# Side chains at the interface of a minibinder and a Sel1 repeat protein

The target is a Sel1 repeat family protein from Thalassovita, or possibly one domain of it: MKWRGAHILVLGAALSAAGQPAQPNAFSEAIQAARDGQAAQAVRMFRTLAQDRNGEAQYNLAVLYARGIGVPQSDEMALYWAWRARFTGVKRAKPLTKYLSRSATPDLMEKVQTRLRDDLTQNINEGQKEAMLALGRVYLELTDPSEPELALVWFTIAAALQQPHASTWRDVTARQLDQEQRLTAQERAASIYQQWCDGHGLDHPDLCSYNS

The starting design is a 73-residue helical minibinder: DDDDLTAEEKELEDEFIYLMLLLEFSINMLFDEEDLEKNELFMSDYKEMEELLKKLSPEKAEKYMKKFEKLFE

Backbone model:
Amino acid sequence: MKWRGAHILVLGAALSAAGQPAQPNAFSEAIQAARDGQAAQAVRMFRTLAQDRNGEAQYNLAVLYARGIGVPQSDEMALYWAWRARFTGVKRAKPLTKYLSRSATPDLMEKVQTRLRDDLTQNINEGQKEAMLALGRVYLELTDPSEPELALVWFTIAAALQQPHASTWRDVTARQLDQEQRLTAQERAASIYQQWCDGHGLDHPDLCSYNS
Amino acid sequence: DDDDLTAEEKELEDEFIYLMLLLEFSINMLFDEEDLEKNELFMSDYKEMEELLKKLSPEKAEKYMKKFEKLFE
């Protein structure tokens, strides 16, 4: 085969100095487990990394579920983790979600969006501000019909908490809504923001304003 | 240029993109190129790509094959 002479792919671990998670080493260990034929161990390791918001691990876990490698094949979990990876910014997760969704039933998509909504809500309640933008995107991109007013609530909070790209999502979504819908979303966002900051603001002193 | 594709051609392109994702995943799971032909996942996906290429004009099949070859660069 003419591709036999290609260069060996070298796993480039992005080694981080002090102040950053040691994700590349744990990620490289999961890859090595997979290459050693320890598929179930690789799945467990990727799941731990994926739950800690490692986008490449979320993508790999989605593929492992799609193919039934190290776990029983599951279209539901493949879509779930592919969307989580997409929310984390993994570009190749977009065509993966698109392809997997083409054969998905409405019931399957409802299960996926429900699980995403429930788990992201749990992540937010536990203090994970990064889940707010993702939850807004579930309401905008996954629910059928789309719920842009609910999405705007979460984008508004995410922008106030300085989440990357959140102000763009807020502004584009707001243009789809009338004034009454935008004002309703703003009032709800302010209330949820205050409540979240009351519970988690000590962990985020540079992001929470307690006096509204 | 996706706006010029028929519905059938768009479906084939989406399948090809998905196969490229799977083939790239399989390549990343191996460190020795001589072992790719022994990898059941890689060979299954590669054979599906070959069947897809038979549905295309020779010109399009060559274009898609070049995209596959770039996975090794």

The site is mostly helical. Binder helix 1 lies across a hydrophobic surface that includes target A34, V63, L64, P95, L96 and Y99, bordered by the basic R67, K98 and R102. The other binder helices reach target R67, I69 and the N-terminal stretch around W3.

All structures and binding changes here are computed, not measured. Each candidate carries one or two binder swaps and is compared with the parent sequence, the best design so far.

## 1. Positions 18 and 42

Swapping Y to E at position 18 and F to I at position 42 appears highly detrimental to predicted binding. In the parent, binder Y18 rests on target L96 and Y99, and binder F42 on target W3. The candidate cannot be placed reliably, and with two aromatic rings gone, neither swap takes the blame alone.

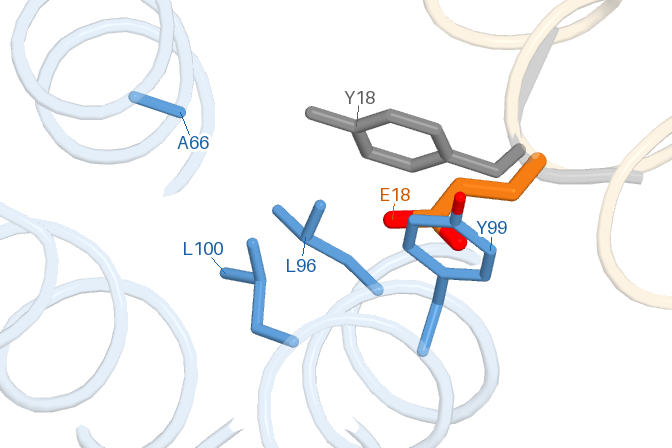
Y to E at position 18, overlaid on the parent's pose, with the old side chain gray, the new one orange and target L96, Y99 and L100 blue. Throughout, dashed lines are the polar contacts of just the one model drawn; the description keeps to bonds found in a majority of the models.

## 2. Position 18

Against the target, the candidate with Y to I at position 18 is predicted to perform far worse than the parent sequence. Its pose is uncertain, but hydrophobicity alone seems insufficient here. A short, branched isoleucine probably cannot cover target L96 and Y99 as a flat ring does.

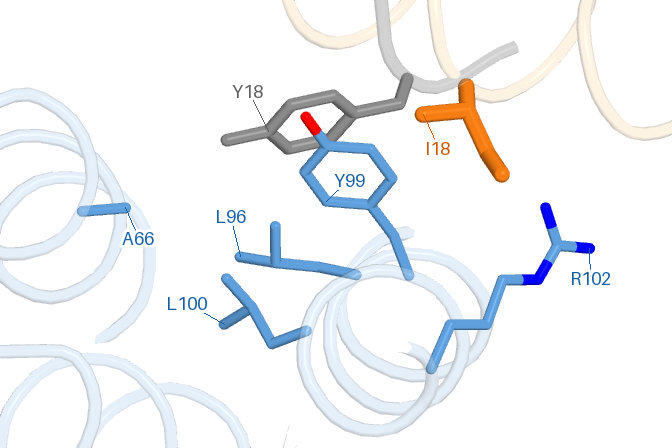
Y to I at position 18, near target L96, Y99 and L100.

## 3. Positions 14 and 18

With D to E at position 14 and Y to F at position 18, predicted affinity falls. The parent's D14 forms salt bridges with target K98 and R102. One swap lengthens that acid while the other removes the hydroxyl of binder Y18. No dependable pose emerges, and this pair cannot separate the two effects.

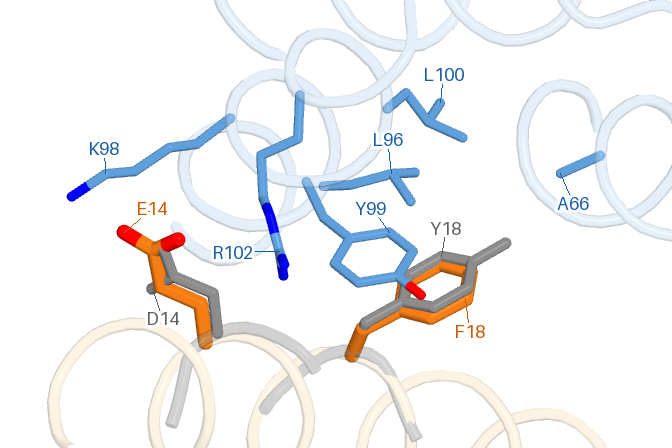
D to E at position 14 and Y to F at position 18, with target L96, K98, Y99 and R102.

## 4. Position 29

Versus the parent sequence, M to E at position 29 is expected to bind far worse. The methionine lies against target A34, whereas the glutamate's placement is unresolved. The likely cost is stripping water from a charge to set it against a nonpolar surface.

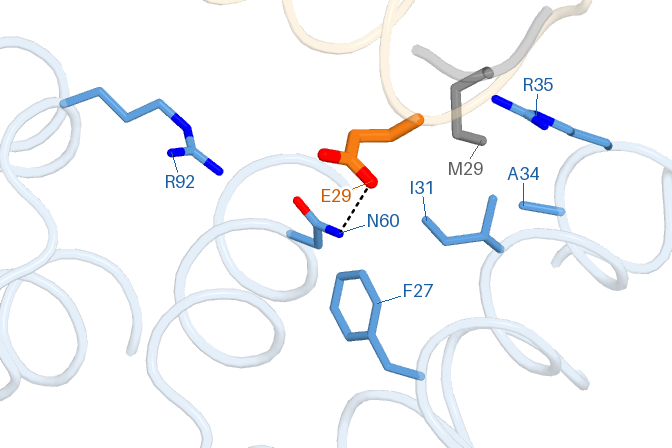
M to E at position 29, near target I31, A34 and R35.

## 5. Position 22

Swapping L to Y at position 22 appears inconsequential for predicted binding. Leucine contacts target R67, and tyrosine reaches target V63 and Y99 as well. The pose shifts, however: binder Y18 trades target L96 for R102, and binder D14 loses its salt bridge to R102. Gains and losses may cancel, and the swap is not kept.

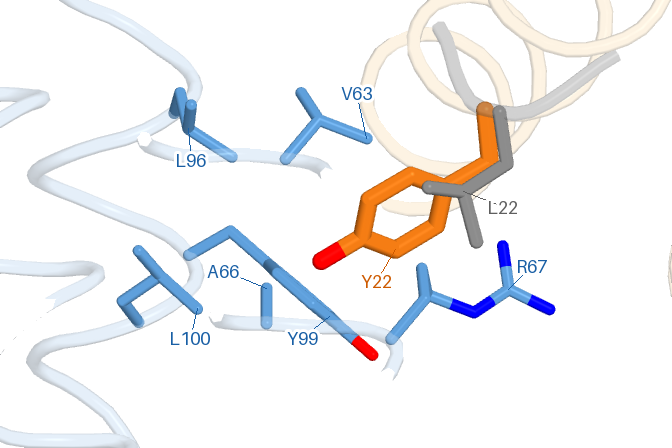
L to Y at position 22, among target V63, R67 and Y99.

## 6. Position 7

The candidate with A to E at position 7 is predicted to perform on par with the parent sequence. Although the pose moves, neither side chain makes a lasting contact with the target. The parent stays as it is.

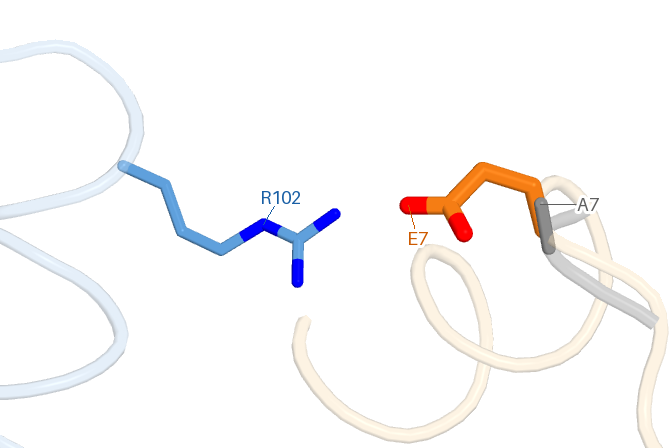
A to E at position 7, with target R102.

## 7. Position 69

With E to M at position 69, computed affinity holds steady. This helix 4 position has no stable target partner in either form. Elsewhere, binder E11 comes to rest on target R102 without evident benefit, and the swap is left behind.

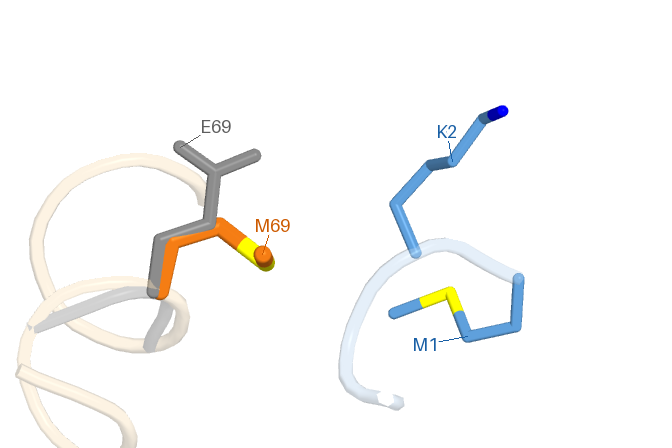
E to M at position 69, with target M1 and K2.

## 8. Position 18

Versus the parent sequence, Y to F at position 18 is predicted to bind worse, so this swap could account for candidate 3 by itself. The loss is milder than with isoleucine, suggesting that the ring does much of the work against target L96 and Y99. The hydroxyl seems to help too, though the uncertain pose does not show how.

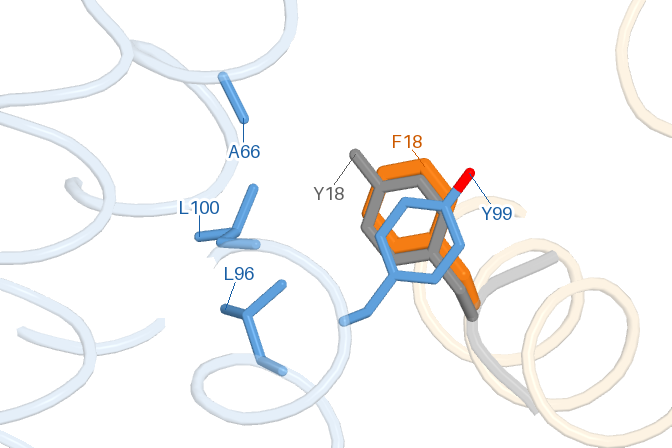
Y to F at position 18, beside target A66, L96 and Y99.

## 9. Positions 25 and 72

Swapping F to N at position 25 and F to L at position 72 appears detrimental to modelled binding. In the parent, binder F25 covers target N60, V63 and L64, while binder F72 meets target W3 and A6. The candidate has no reliable pose, and losing either ring could cost hydrophobic packing.

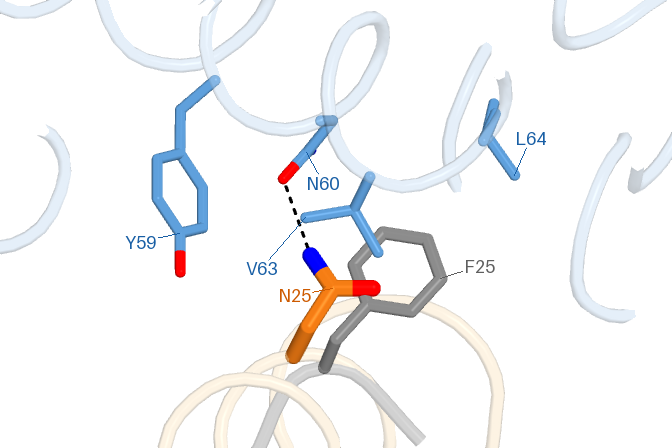
F to N at position 25, with target N60, V63 and L64.

## 10. Position 28

Against the target, N to Y at position 28 is expected to perform about as well as the parent sequence. The asparagine only grazes target I31 and R35, while the tyrosine residue makes a backbone hydrogen bond with R35. In the shifted pose, binder E11 meets target R102, and binder E37 and Y46 engage target W3. These additions bring no clear predicted gain, so the parent is retained.

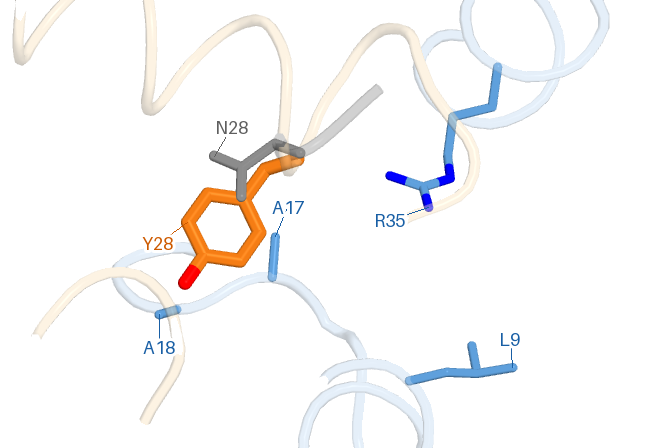
N to Y at position 28, near target L9, A17 and R35.

## 11. Position 22

With L to D at position 22, predicted affinity falls sharply. An acid beside target R67 might look attractive, but leucine packs against that residue, and the aspartate candidate cannot be placed with confidence. Since tyrosine is tolerated, the position probably needs nonpolar bulk more than an opposite charge.

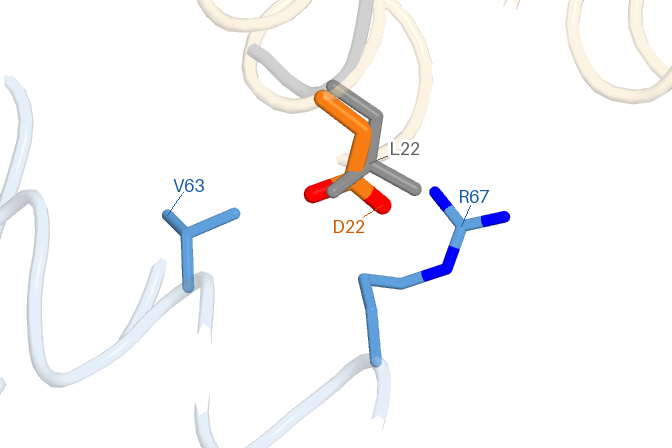
L to D at position 22, overlaid on the parent's pose beside target V63 and R67.

## 12. Position 45

Versus the parent sequence, D to N at position 45 is computed to bind worse. Here the parent does use charge, with a salt bridge from binder D45 to target R67. The new pose is uncertain, but asparagine is neutral and nearly the same shape, which points to the lost charge.

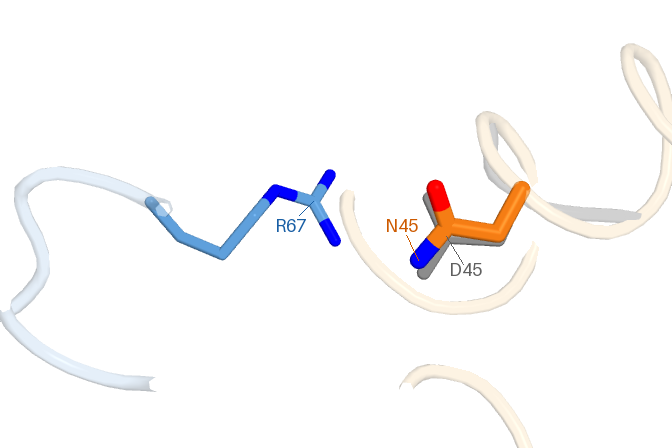
D to N at position 45, overlaid on the parent's pose beside target R67.

## 13. Position 41

Swapping L to D at position 41 appears detrimental to predicted binding. This helix 3 leucine leans on target R67 and I69. No trustworthy pose emerges with aspartate, which is presumably too short and polar to replace that packing. The starting design is still the parent.

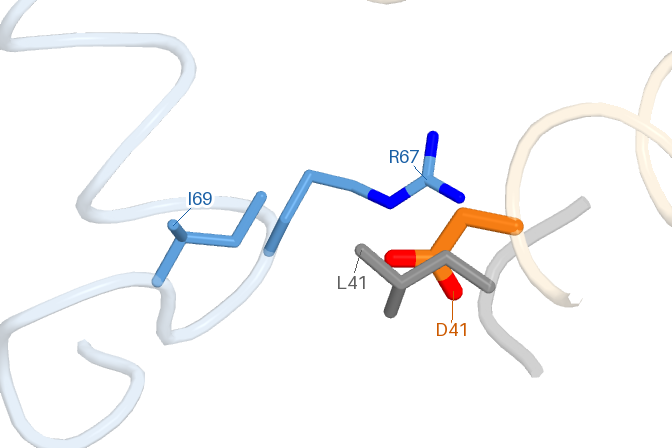
L to D at position 41, with target R67 and I69.

## 14. Positions 30 and 53

The candidate with L to Y at position 30 and L to I at position 53 is predicted to perform better than the parent sequence. Binder L30 merely brushes target R35, whereas tyrosine lies against both A34 and R35. Binder M29 gains a backbone hydrogen bond with target R35, while binder D14 adds packing on target R102 and loses its salt bridge to K98.

Position 53 has no steady target contact either way, so the tyrosine is the likelier contributor, though no candidate isolates it. Both swaps carry forward.

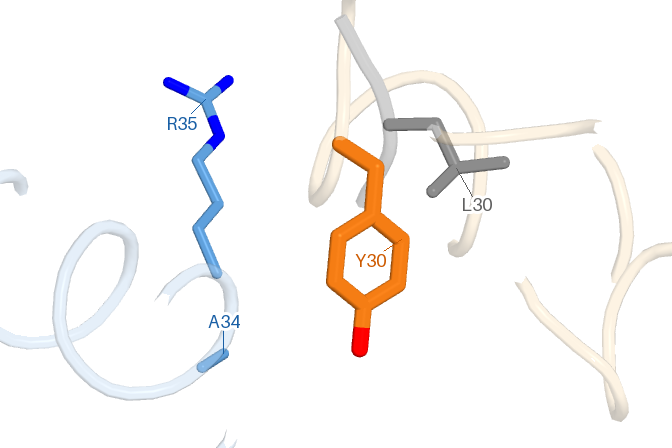
L to Y at position 30, with target A34 and R35.

## 15. Positions 18 and 22

With Y to S at position 18 and L to E at position 22, predicted affinity drops far below that of the new parent. The pose is unresolved, but the side chains that packed on target L96, Y99 and R67 are now polar. Earlier candidates suggest that either swap could hurt.

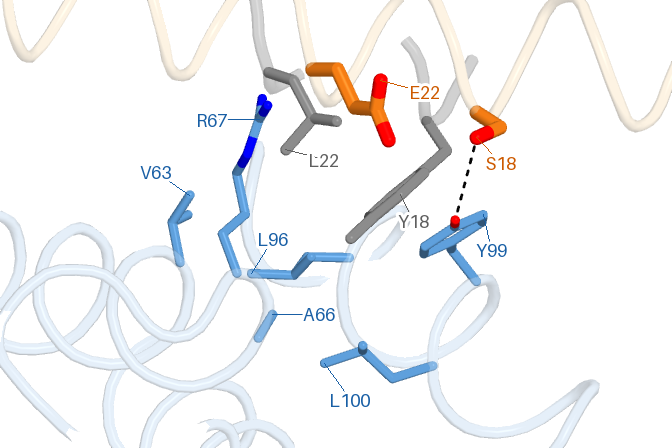
Y to S at position 18 and L to E at position 22, near target V63, R67, L96 and Y99.

## 16. Position 31

Versus the parent sequence, F to G at position 31 is predicted to bind better. Binder F31, in the loop after helix 1, contacts target L15, while glycine hardly reaches target R35. The contacts do not explain the gain, although glycine's backbone freedom may ease the turn. The swap joins the parent.

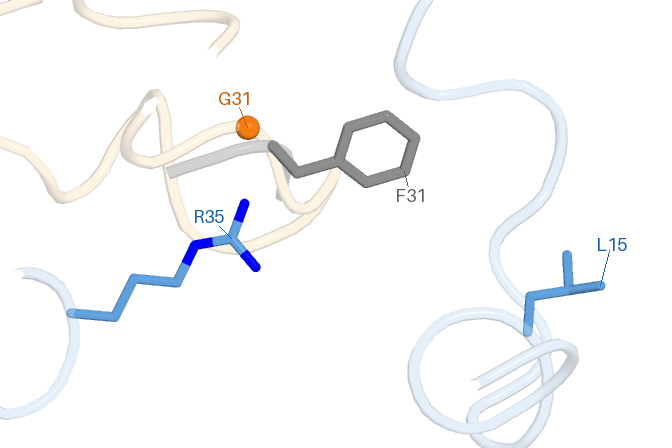
F to G at position 31, with target L15 and R35.

## 17. Position 18

Swapping Y to R at position 18 appears strongly detrimental to computed binding. Arginine keeps the contact with target Y99 but loses L96, and binder M65 replaces binder Y46 against target M1. A flexible, positive side chain is probably a poor substitute for a ring on this hydrophobic patch with its basic rim.

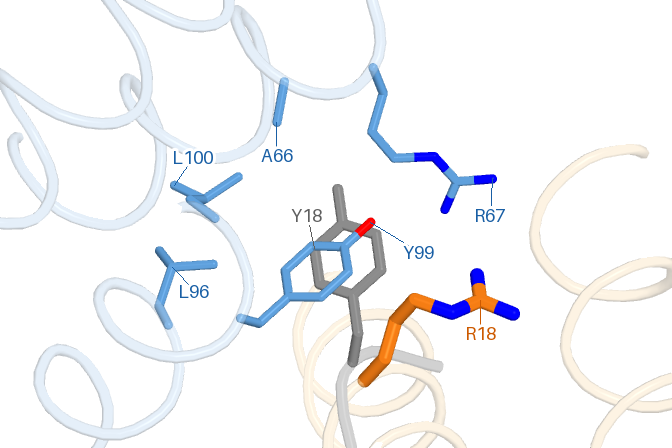
Y to R at position 18, near target R67, L96 and Y99.

## 18. Position 7

Against the target, A to E at position 7 is predicted to perform better than the parent sequence, and it is kept. Neither residue holds a target contact, but the pose shifts. Binder E24 gains a salt bridge to target R92, binder L71 settles on target R92 and P95, and binder F68 and F72 leave target W3. The same swap is neutral in candidate 6, so its effect seems indirect and dependent on the surrounding sequence.

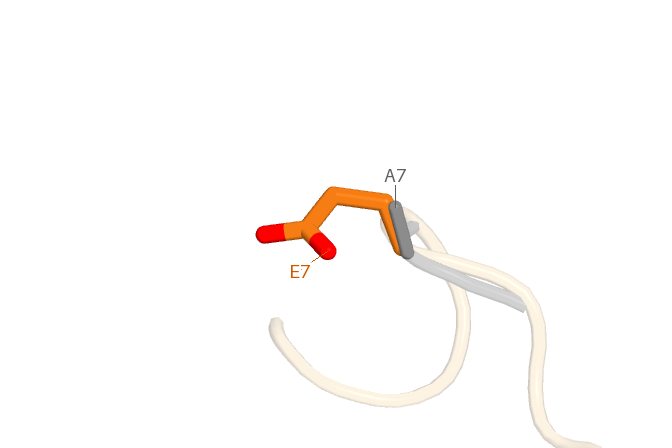
A to E at position 7, with the parent overlaid on the new pose and no target residue close enough to draw.

## What this target wants from a binder

Candidate 18 is the best design overall, predicted to bind far better than the start: DDDDLTEEEKELEDEFIYLMLLLEFSINMYGDEEDLEKNELFMSDYKEMEELIKKLSPEKAEKYMKKFEKLFE

It carries A to E at position 7, L to Y at position 30, F to G at position 31 and L to I at position 53, and its interface is modelled with confidence.

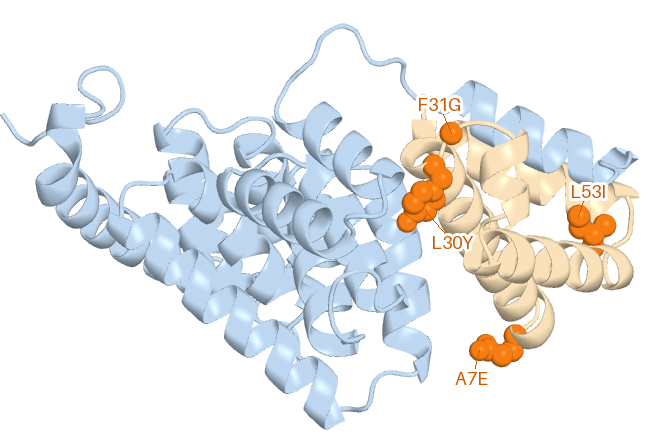
The final complex, with the target pale blue, the binder pale orange and the side chains that differ from the start as orange spheres.

The predictions favor a hydrophobic face on binder helix 1. Position 18 prefers tyrosine against target L96 and Y99, with even phenylalanine falling short. Position 22 accepts leucine or tyrosine against target R67, and methionine suits position 29 beside target I31, A34 and F46. Binder I17, L21 and F25 complete this face, though none is tested alone. At the helix's end, the predictions favor Y30, tested only together with I53, followed by glycine.

Around this core, acids meet the target's basic residues. Binder D45 pairs with target R67 and is favored over asparagine. In the final model, binder E11, D14 and E24 also pair with target R102, K98 and R92, respectively. The predictions argue against neutralizing position 45, replacing the tyrosine at 18, or putting acids at packing positions 22, 29 and 41, even with a target arginine nearby.